# Reading an antibody interface with ribosomal protein bS6

The target is bS6, a protein of the small subunit of the bacterial ribosome. The binder, an antibody Fv, is modelled against a site made up of a helical stretch and a neighbouring strand.

Target sequence: MARKVAVKKAKIEEQELRDYELVVILNPDIAEDDLEATLGKINQFIGDKGGTIDSVEQWGKRKLAYPLKHFTEGSYVLVRFKLGAKLTGELEANLRISEAVLRHLLVKLSD

Starting design: VH: QVQLKQSGPGLVQPSQSLSITCTVSGFSLTDQNIHWVRQSPGKGLEWLGVIEYDGDTSYNTPFTSRLSINKDNSKSQVFFKMNSLQSNDTAIYYCARARNRYTNFFHYWGQGTLVTVSA VL: DILLTQSPVILSVSPGERVSFSCRASQSAGSMLHWYQQRTNGSPRLLIKYANTLNSGIPSRFSGSGSGTDFTLSINSVESEDIADYYCQQGVSSPWTFGAGTKLELK

Predicted structure:
């Protein structure tokens, strides 16, 4: 086991940050621990890649306009953040393979 | 249910070492990080370090030369050791866990271990 | 390191009053600012996560607001069980740092 300096961060890439809004629709029956883990992974990815989290809003369960994976409701979370544009593809790929995520929508908030 | 139970209070003489065991239940140490935080009259709540799910450690800079955190996953125990204690190290020491290993706020706390460094 | 400055040091209020606690960060924490309650002889208890989200089991009289460098914890109608110390903690940059706390007492 090795001792390390207190700060543990991934190397930060020098990139122009853009503003994004991410809506994540989660399994409505998700346990609180799994919800927190999903949010934690999103926030950690953004932070590790040199981005910043501007807000996290949990909107709770909402009825879906049509079923997703046999669910008629979903738990909505809205994340506003800054991230390098080149990294958004990796973020979306991570969301697509998450079993807890029924759907996501990533919107760039530039002018 | 998640629990973190700490070994009892200690009286430590100056320059001696402090050892605290945090015994966890309701989860595996291979899945979660265990953080250490102390609370002293002089500096309030102060993050000391973490042992991660994979055994990697990180320490707050002032403590890197005298703090060591180890664990035994099979016994569900985390071992906190700090050397060369002085009077300003008198504090309540906590082990703590976030809800998951990806977040950096602490939902689960041990009961605290009062450590008094005598003159 | 991100310094968190809490004010005031002590709040004295009557039961039923609204109270607000201030936390200022020395650099932006975005929304990664969390609040704890600590009663006498107790361990810290997570109240608010991500600046504005109640932790499970926390009464709705607690609320949080702010982003960037200025954050507020509020209790809209103080009860006797709310007598405690209150701490903010940033989760954006290691080392994870805490404010010095605000003591809430009833008149």
């Amino acid at each position: 086991m090795a001792r390390k300096v207190a700060v543990k961060k991934a190397k930060i890439e020098e990139q122009e940050l853009r503003d994004y809004e991410l809506v994540v629709i989660l399994n409505p029956d998700i346990a609180e621990d799994d919800l927190e883990a999903t949010l934690g992974k999103i926030n950690q990815f953004i932070g590790d890649k040199g981005g910043t989290i501007d807000s996290v809003e949990q909107w709770g369960k909402r009825k879906l306009a049509y079923p997703l994976k046999h669910f008629t409701e979903g738990s909505y979370v809205l994340v506003r953040f800054k991230l390098g544009a080149k990294l958004t593809g990796e973020l979306e790929a991570n969301l697509r393979i998450s079993e807890a995520v029924l759907r996501h929508l990533l919107v760039k908030l530039s002018d | 249910q998640v629990q973190l139970k700490q070994s009892g209070p200690g009286l430590v003489q100056p320059s001696q070492s402090l050892s605290i065991t945090c015994t966890v239940s309701g989860f595996s140490l291979t899945d979660q990080n265990i953080h250490w935080v102390r609370q002293s009259p002089g500096k309030g709540l102060e993050w000391l370090g973490v042992i991660e799910y994979d055994g990697d450690t990180s320490y707050n800079t002032p403590f890197t030369s005298r703090l060591s955190i180890n664990k035994d996953n099979s016994k569900s125990q985390v071992f906190f050791k700090m050397n060369s204690l002085q009077s300003n190290d008198t504090a309540i020491y906590y082990c703590a866990r976030a809800r998951n290993r990806y977040t950096n706020f602490f939902h689960y706390w041990g009961q605290g271990t009062l450590v008094t460094v005598s003159a | 390191d991100i310094l968190l400055t809490q004010s005031p040091v002590i709040l004295s209020v009557s039961p039923g009053e609204r109270v607000s606690f201030s936390c200022r960060a020395s650099q932006s924490a975005g929304s990664m600012l969390h609040w704890y309650q600590q009663r006498t002889n107790g361990s810290p208890r997570l109240l608010i996560k991500y600046a504005n989200t109640l932790n499970s089991g926390i009464p709705s009289r607690f609320s949080g607001s702010g982003s960037g460098t200025d954050f507020t914890l509020s209790i809209n109608s103080v009860e006797s069980e709310d007598i405690a110390d209150y701490y903010c903690q940033q989760g954006v940059s290691s080392p994870w740092t805490f404010g010095a706390g605000t003591k809430l007492e009833l008149k």

Every structure and outcome here is computed, and no binding has been measured. Numbering runs sequentially along each chain rather than following an antibody scheme, and binder residues are marked VH or VL.

The target's helix presents Glu32, Asp33, Glu36, Ala37, Gly40 and Lys41, while its strand runs from Ile53 to Gln58. Each mutant is made from, and compared with, the current lead, which at first is the starting design.

## 1. VH N100I

What happens when isoleucine replaces VH Asn100 in CDR-H3?

Prediction: The effect is negative. The asparagine hydrogen-bonds to the backbone of target Glu36 and rests against Ala37, whereas the mutant has no reliable pose. Isoleucine's side chain cannot form hydrogen bonds, which may explain the loss.

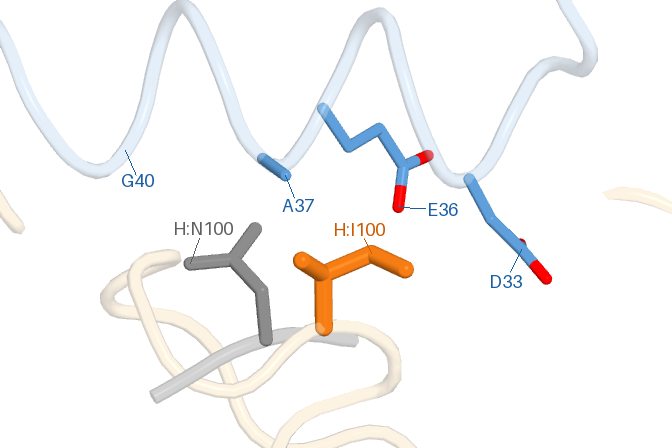
VH N100I near target Asp33, Glu36, Ala37 and Gly40, with the old side chain gray, the new one orange and target residues blue. The close-ups each come from a single predicted structure, whose polar contacts are dashed; the text counts only contacts that most of the models share.

## 2. VL Y50R

How does arginine compare with VL Tyr50 in CDR-L2?

Prediction: The swap is advantageous. Tyrosine hydrogen-bonds to target Asn43 and packs against Val56. In a shifted pose, arginine keeps the Val56 contact and trades the hydrogen bond for a salt bridge to Glu36, which plausibly suits this acidic helix better. This mutant becomes the current lead.

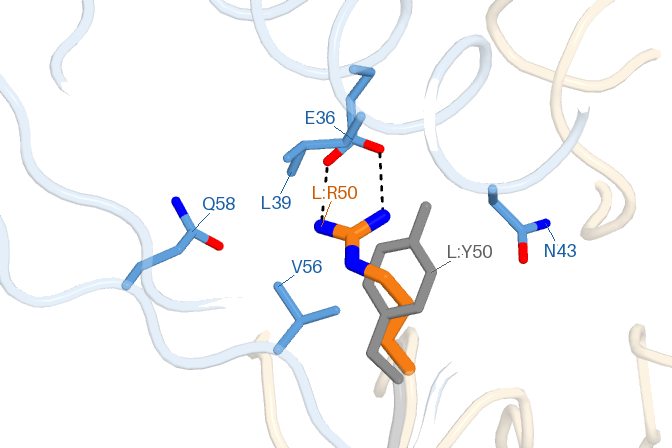
VL Y50R with target Glu36, Leu39, Asn43, Val56 and Gln58.

## 3. VL T53I

Can isoleucine stand in for VL Thr53 in CDR-L2?

Prediction: The effect is strongly negative. Threonine only grazes target Gln58, yet the mutant cannot be placed with confidence. So light a contact does not explain the drop, though the extra bulk or lost hydroxyl may matter.

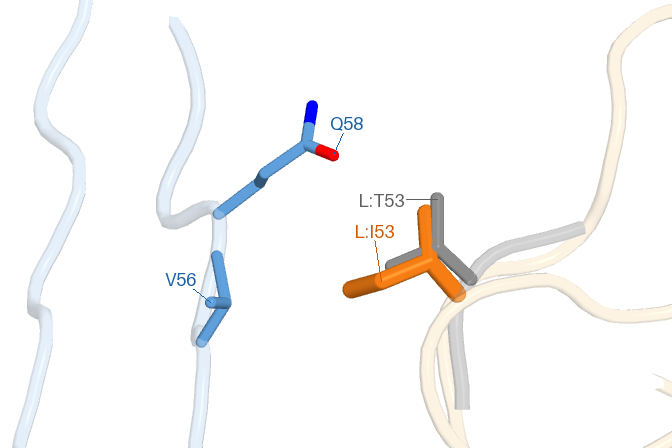
VL T53I beside target Val56 and Gln58.

## 4. VL K49H

What does histidine do in place of framework residue VL Lys49?

Prediction: It is highly damaging. Lysine forms salt bridges with target Glu32 and Glu36 and also packs against the latter. No dependable pose emerges with histidine, which is shorter and mostly uncharged at neutral pH, and so probably a poor partner for these acids.

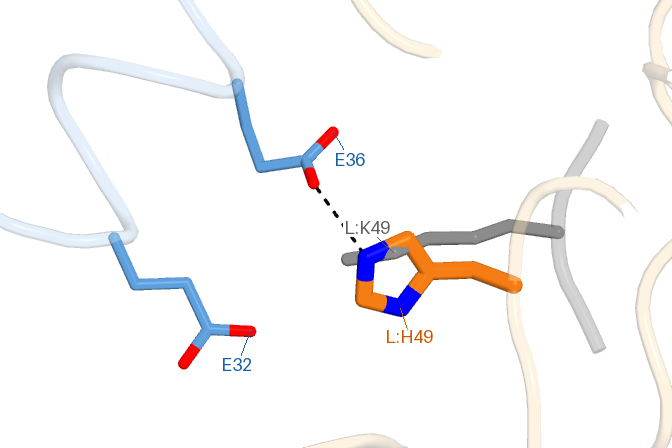
VL K49H with target Glu32 and Glu36.

## 5. VL G30N

How does the design respond to asparagine at VL Gly30 in CDR-L1?

Prediction: The effect is sharply negative. Glycine just brushes target Ile53 and Asp54, and the mutant's placement is uncertain. A side chain may crowd the strand or disturb a loop shape that depends on glycine.

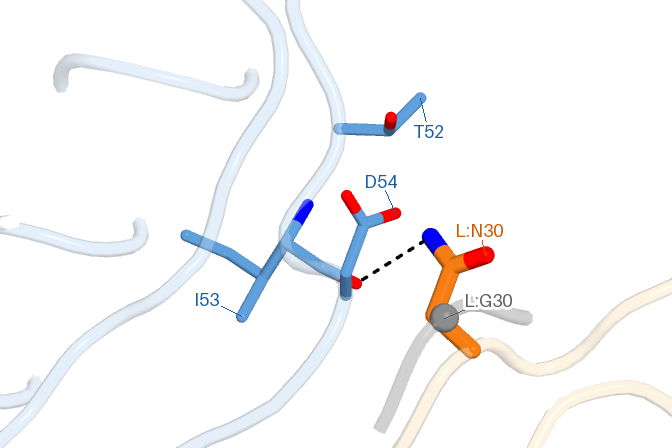
VL G30N near target Thr52, Ile53 and Asp54.

## 6. VH Y102F

What follows from removing the hydroxyl of VH Tyr102 in CDR-H3?

Prediction: The swap is tolerated, with essentially no change. Although the pose shifts, phenylalanine lies against target Gly40 and Lys41 just as tyrosine does, suggesting that the ring makes the useful contact. The current lead keeps tyrosine.

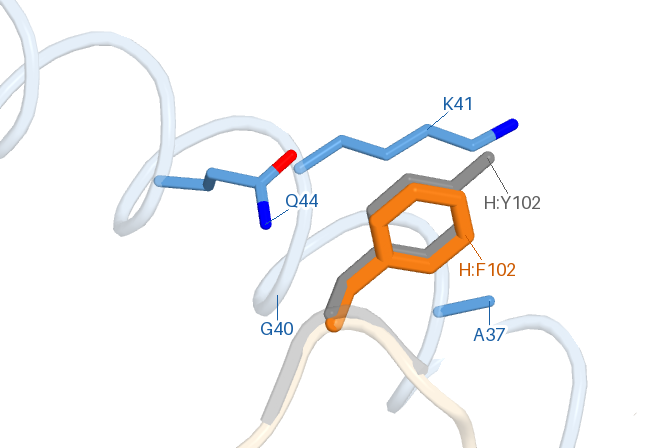
VH Y102F with target Ala37, Gly40, Lys41 and Gln44.

## 7. VH Y102L

And if leucine takes the place of VH Tyr102?

Prediction: This is severely damaging. Tyrosine's packing against target Gly40 and Lys41 gives way to a complex with no trustworthy pose. Glycine leaves a flat patch on a helix, which a ring probably covers better than a branched aliphatic chain.

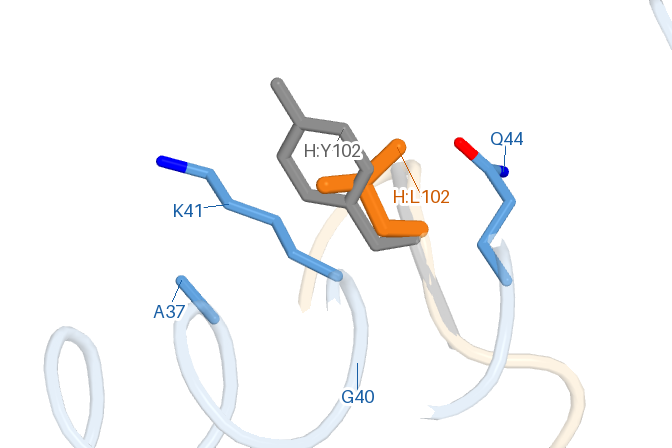
VH Y102L laid onto the earlier design's pose, near target Ala37, Gly40, Lys41 and Gln44.

## 8. VL G30L

How does leucine fare at VL Gly30?

Prediction: The effect is strongly negative. Glycine sits lightly against target Ile53 and Asp54, while the leucine mutant finds no convincing position. Polar and hydrophobic replacements both do badly, pointing to space or backbone shape as the likely constraint.

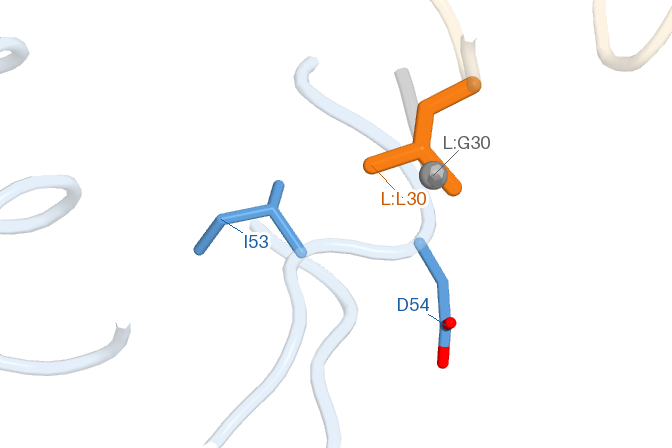
VL G30L beside target Ile53 and Asp54.

## 9. VH N100L

What about leucine, similar in size to asparagine, at VH Asn100?

Prediction: The swap is very damaging, leaving the pose unresolved. Leucine could in principle pack against target Ala37, but it lacks the amide that bonds to the Glu36 backbone. Matching the size appears insufficient.

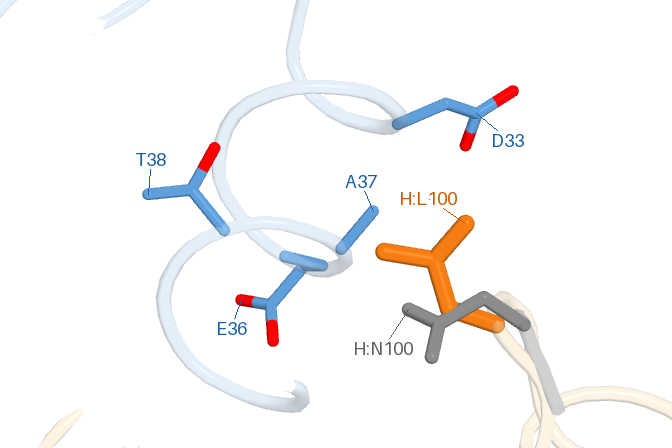
VH N100L laid onto the earlier design's pose, near target Asp33, Glu36, Ala37 and Thr38.

## 10. VH Y102W

What does tryptophan do at VH Tyr102?

Prediction: The effect is positive. Tryptophan retains the packing against target Gly40 and Lys41 and extends it to Ala37. Its broader ring system seems to cover more of the helix face, where small residues allow a close approach. The current lead now carries VL Y50R and VH Y102W.

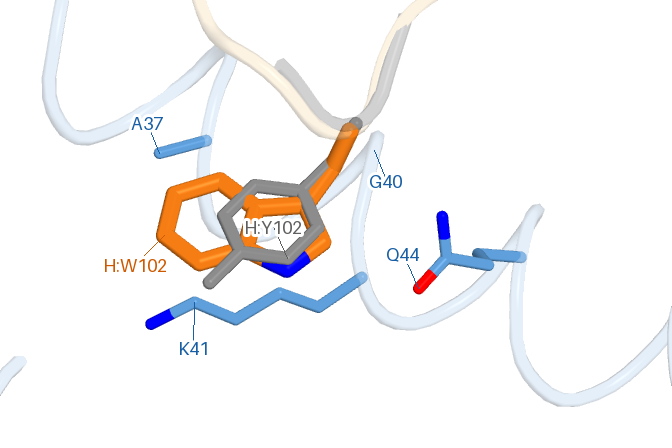
VH Y102W with target Ala37, Gly40, Lys41 and Gln44.

## 11. VL R50Y

With VH Trp102 present, what comes of returning VL Arg50 to tyrosine?

Prediction: The reversal is damaging. Tyrosine still packs against target Val56, but the salt bridge to Glu36 disappears and the original hydrogen bond to Asn43 does not return. This supports the idea that arginine's advantage comes from pairing with the acid.

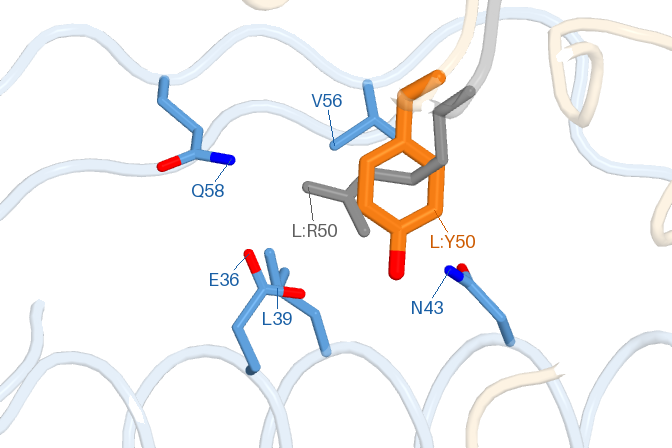
VL R50Y with target Glu36, Leu39, Asn43, Val56 and Gln58.

## 12. VL K49H

How does histidine at VL Lys49 behave alongside VH Trp102?

Prediction: The effect is again strongly negative. Lysine bridges target Glu32 and Glu36, and without it the antibody has no well-defined placement. The added packing in CDR-H3 apparently cannot make up for those charge pairs.

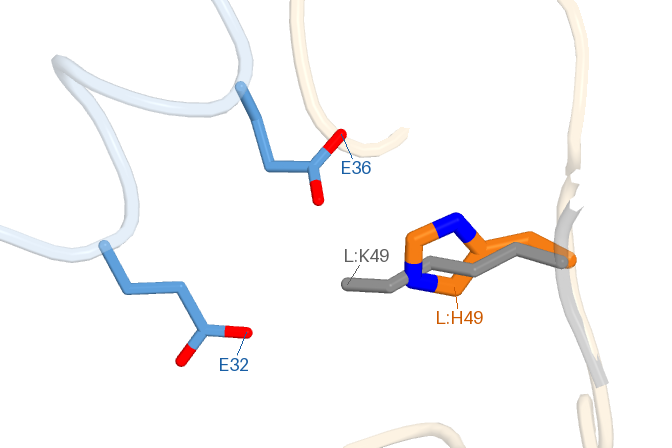
VL K49H laid onto the earlier design's pose, near target Glu32 and Glu36.

## 13. VL T53I

What does isoleucine at VL Thr53 do in this same background?

Prediction: It remains highly damaging. Threonine now skims target Val56 as well as Gln58, and the mutant again lacks a credible pose. These faint contacts leave the cause unclear.

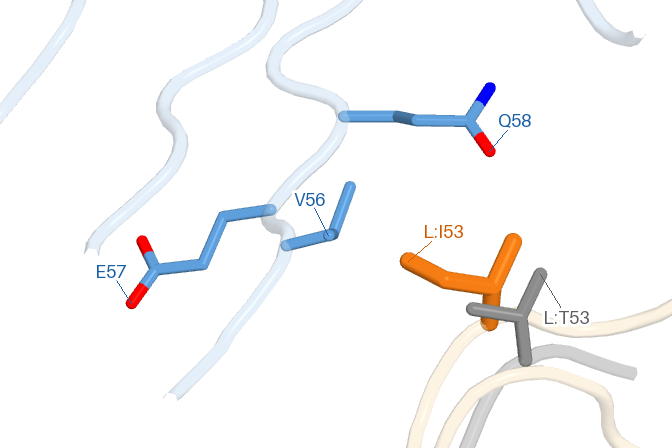
VL T53I near target Val56, Glu57 and Gln58.

## 14. VH S58D

What happens when aspartate replaces VH Ser58 in CDR-H2?

Prediction: The effect is large and negative. Serine packs against target Lys4 and Val5, near the N-terminus. Aspartate might be expected to pair with that lysine, but it holds no steady target contact. The pose shifts and VH Trp102 picks up target Gln44, a gain that evidently does not offset the harm.

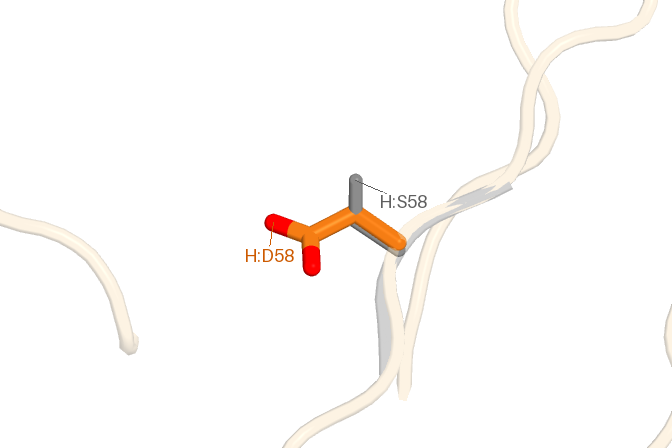
VH S58D with the old binder laid onto the new pose, where no target residue is close enough to be drawn.

## 15. VL R50K

Is lysine interchangeable with VL Arg50?

Prediction: The swap is severely damaging despite keeping the charge. Arginine pairs with target Glu36 while packing against Val56, but the lysine mutant cannot be docked reliably. Since tyrosine also holds a pose here, a flat group may help at this position, and only arginine combines one with a positive charge.

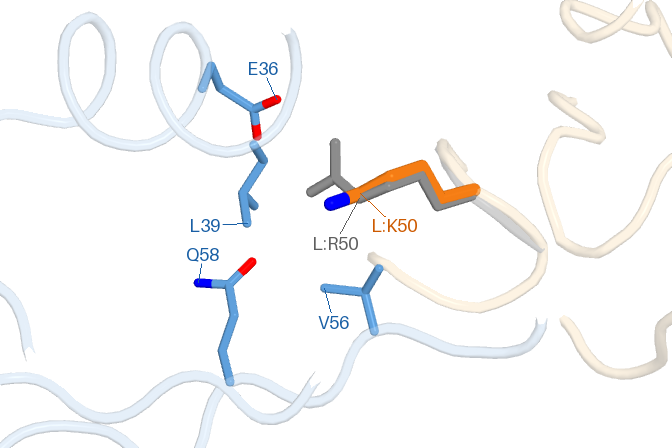
VL R50K laid onto the earlier design's pose, near target Glu36, Leu39, Val56 and Gln58.

## 16. VL S31A

What is the result of trimming VL Ser31 in CDR-L1 to alanine?

Prediction: The swap is advantageous. Serine bonds backbone to backbone with target Ile53, makes a further hydrogen bond to that backbone, and packs against Asp54. Alanine keeps the main-chain bond, gives up the other, and packs against Ile53, Asp54 and Ser55. A snug fit along the strand seems to be worth more than the hydroxyl, and the swap joins the current lead.

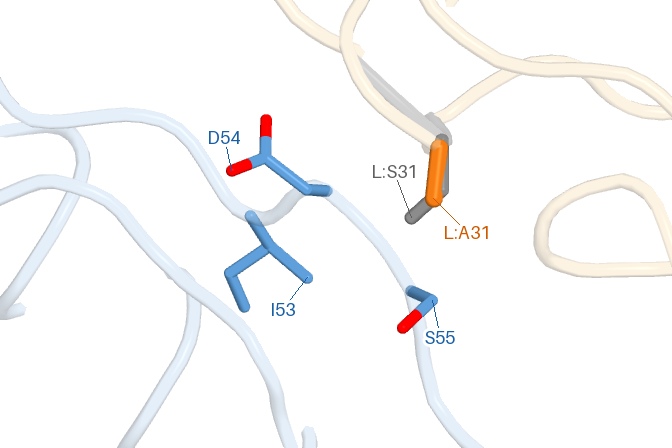
VL S31A with target Ile53, Asp54 and Ser55.

## 17. VL K49H

With VL Ala31 in place, how does histidine do at VL Lys49?

Prediction: The effect is negative, though less severe than before. This time histidine packs against target Glu36 and hydrogen-bonds to it. Lysine's salt bridges to Glu32 and Glu36 are lost, and a hydrogen bond seems only a partial substitute.

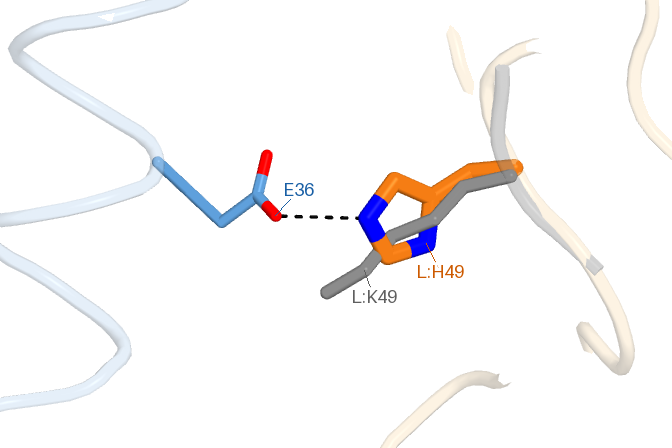
VL K49H near target Glu36, with the old binder laid onto the new pose.

## 18. VH N100Y

How does tyrosine compare with VH Asn100?

Prediction: It is strongly damaging, and no secure pose is found. Asparagine fits against target Ala37 while bonding to the Glu36 backbone. Tyrosine's hydroxyl sits at the end of a bulky ring, probably too far out to do the same. Together with isoleucine and leucine, this suggests a need for a compact polar group.

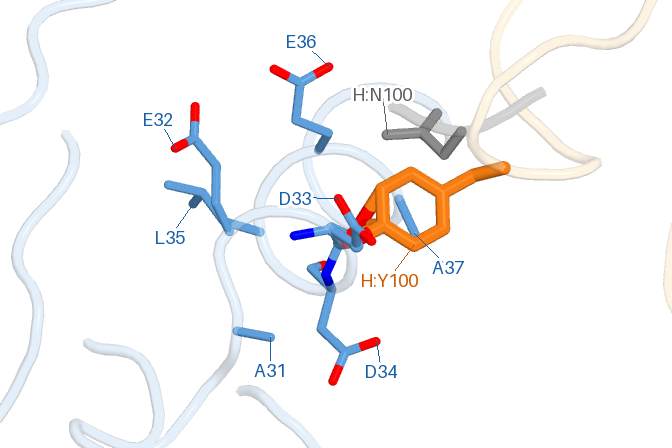
VH N100Y beside the target stretch from Ala31 to Ala37.

## The resulting design

The best design is mutant 16, which combines VL Y50R, VH Y102W and VL S31A. It is predicted to be far better than the starting design, and its modelled interface is moderately confident.

Final design: VH: QVQLKQSGPGLVQPSQSLSITCTVSGFSLTDQNIHWVRQSPGKGLEWLGVIEYDGDTSYNTPFTSRLSINKDNSKSQVFFKMNSLQSNDTAIYYCARARNRWTNFFHYWGQGTLVTVSA VL: DILLTQSPVILSVSPGERVSFSCRASQSAGAMLHWYQQRTNGSPRLLIKRANTLNSGIPSRFSGSGSGTDFTLSINSVESEDIADYYCQQGVSSPWTFGAGTKLELK

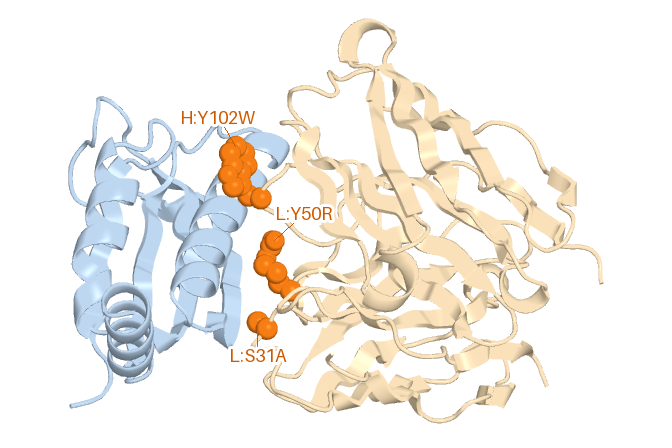
The whole final complex, with the target pale blue, the binder pale orange and the side chains of VL Y50R, VH Y102W and VL S31A as orange spheres.

## What does this target want from a binder?

At the acidic part of the helix, the predictions favor long, positively charged side chains. VL Lys49 pairs with target Glu32 and Glu36, and VL Arg50 pairs with Glu36 while packing against Val56. VH Arg99 bridges Glu32 and Asp33, and VL Ser56 hydrogen-bonds to Glu32, though neither is varied here.

Further along the helix, they favor a compact amide at VH 100 for the target's Glu36 backbone, and an aromatic ring at VH 102, preferably tryptophan, across Ala37, Gly40 and Lys41.

At the strand, they favor small residues: glycine at VL 30, and alanine at VL 31 with its main-chain bond to target Ile53. VL Met32 and Ser67, both untested, add packing against Ile53 and a hydrogen bond to the Asp54 backbone, respectively.

The predictions argue against histidine at VL 49, lysine or tyrosine at VL 50, hydrophobic or bulky residues at VH 100, and leucine at VH 102. Even modest contacts deserve caution, since asparagine or leucine at VL 30, isoleucine at VL 53 and aspartate at VH 58 are all predicted to be strongly damaging.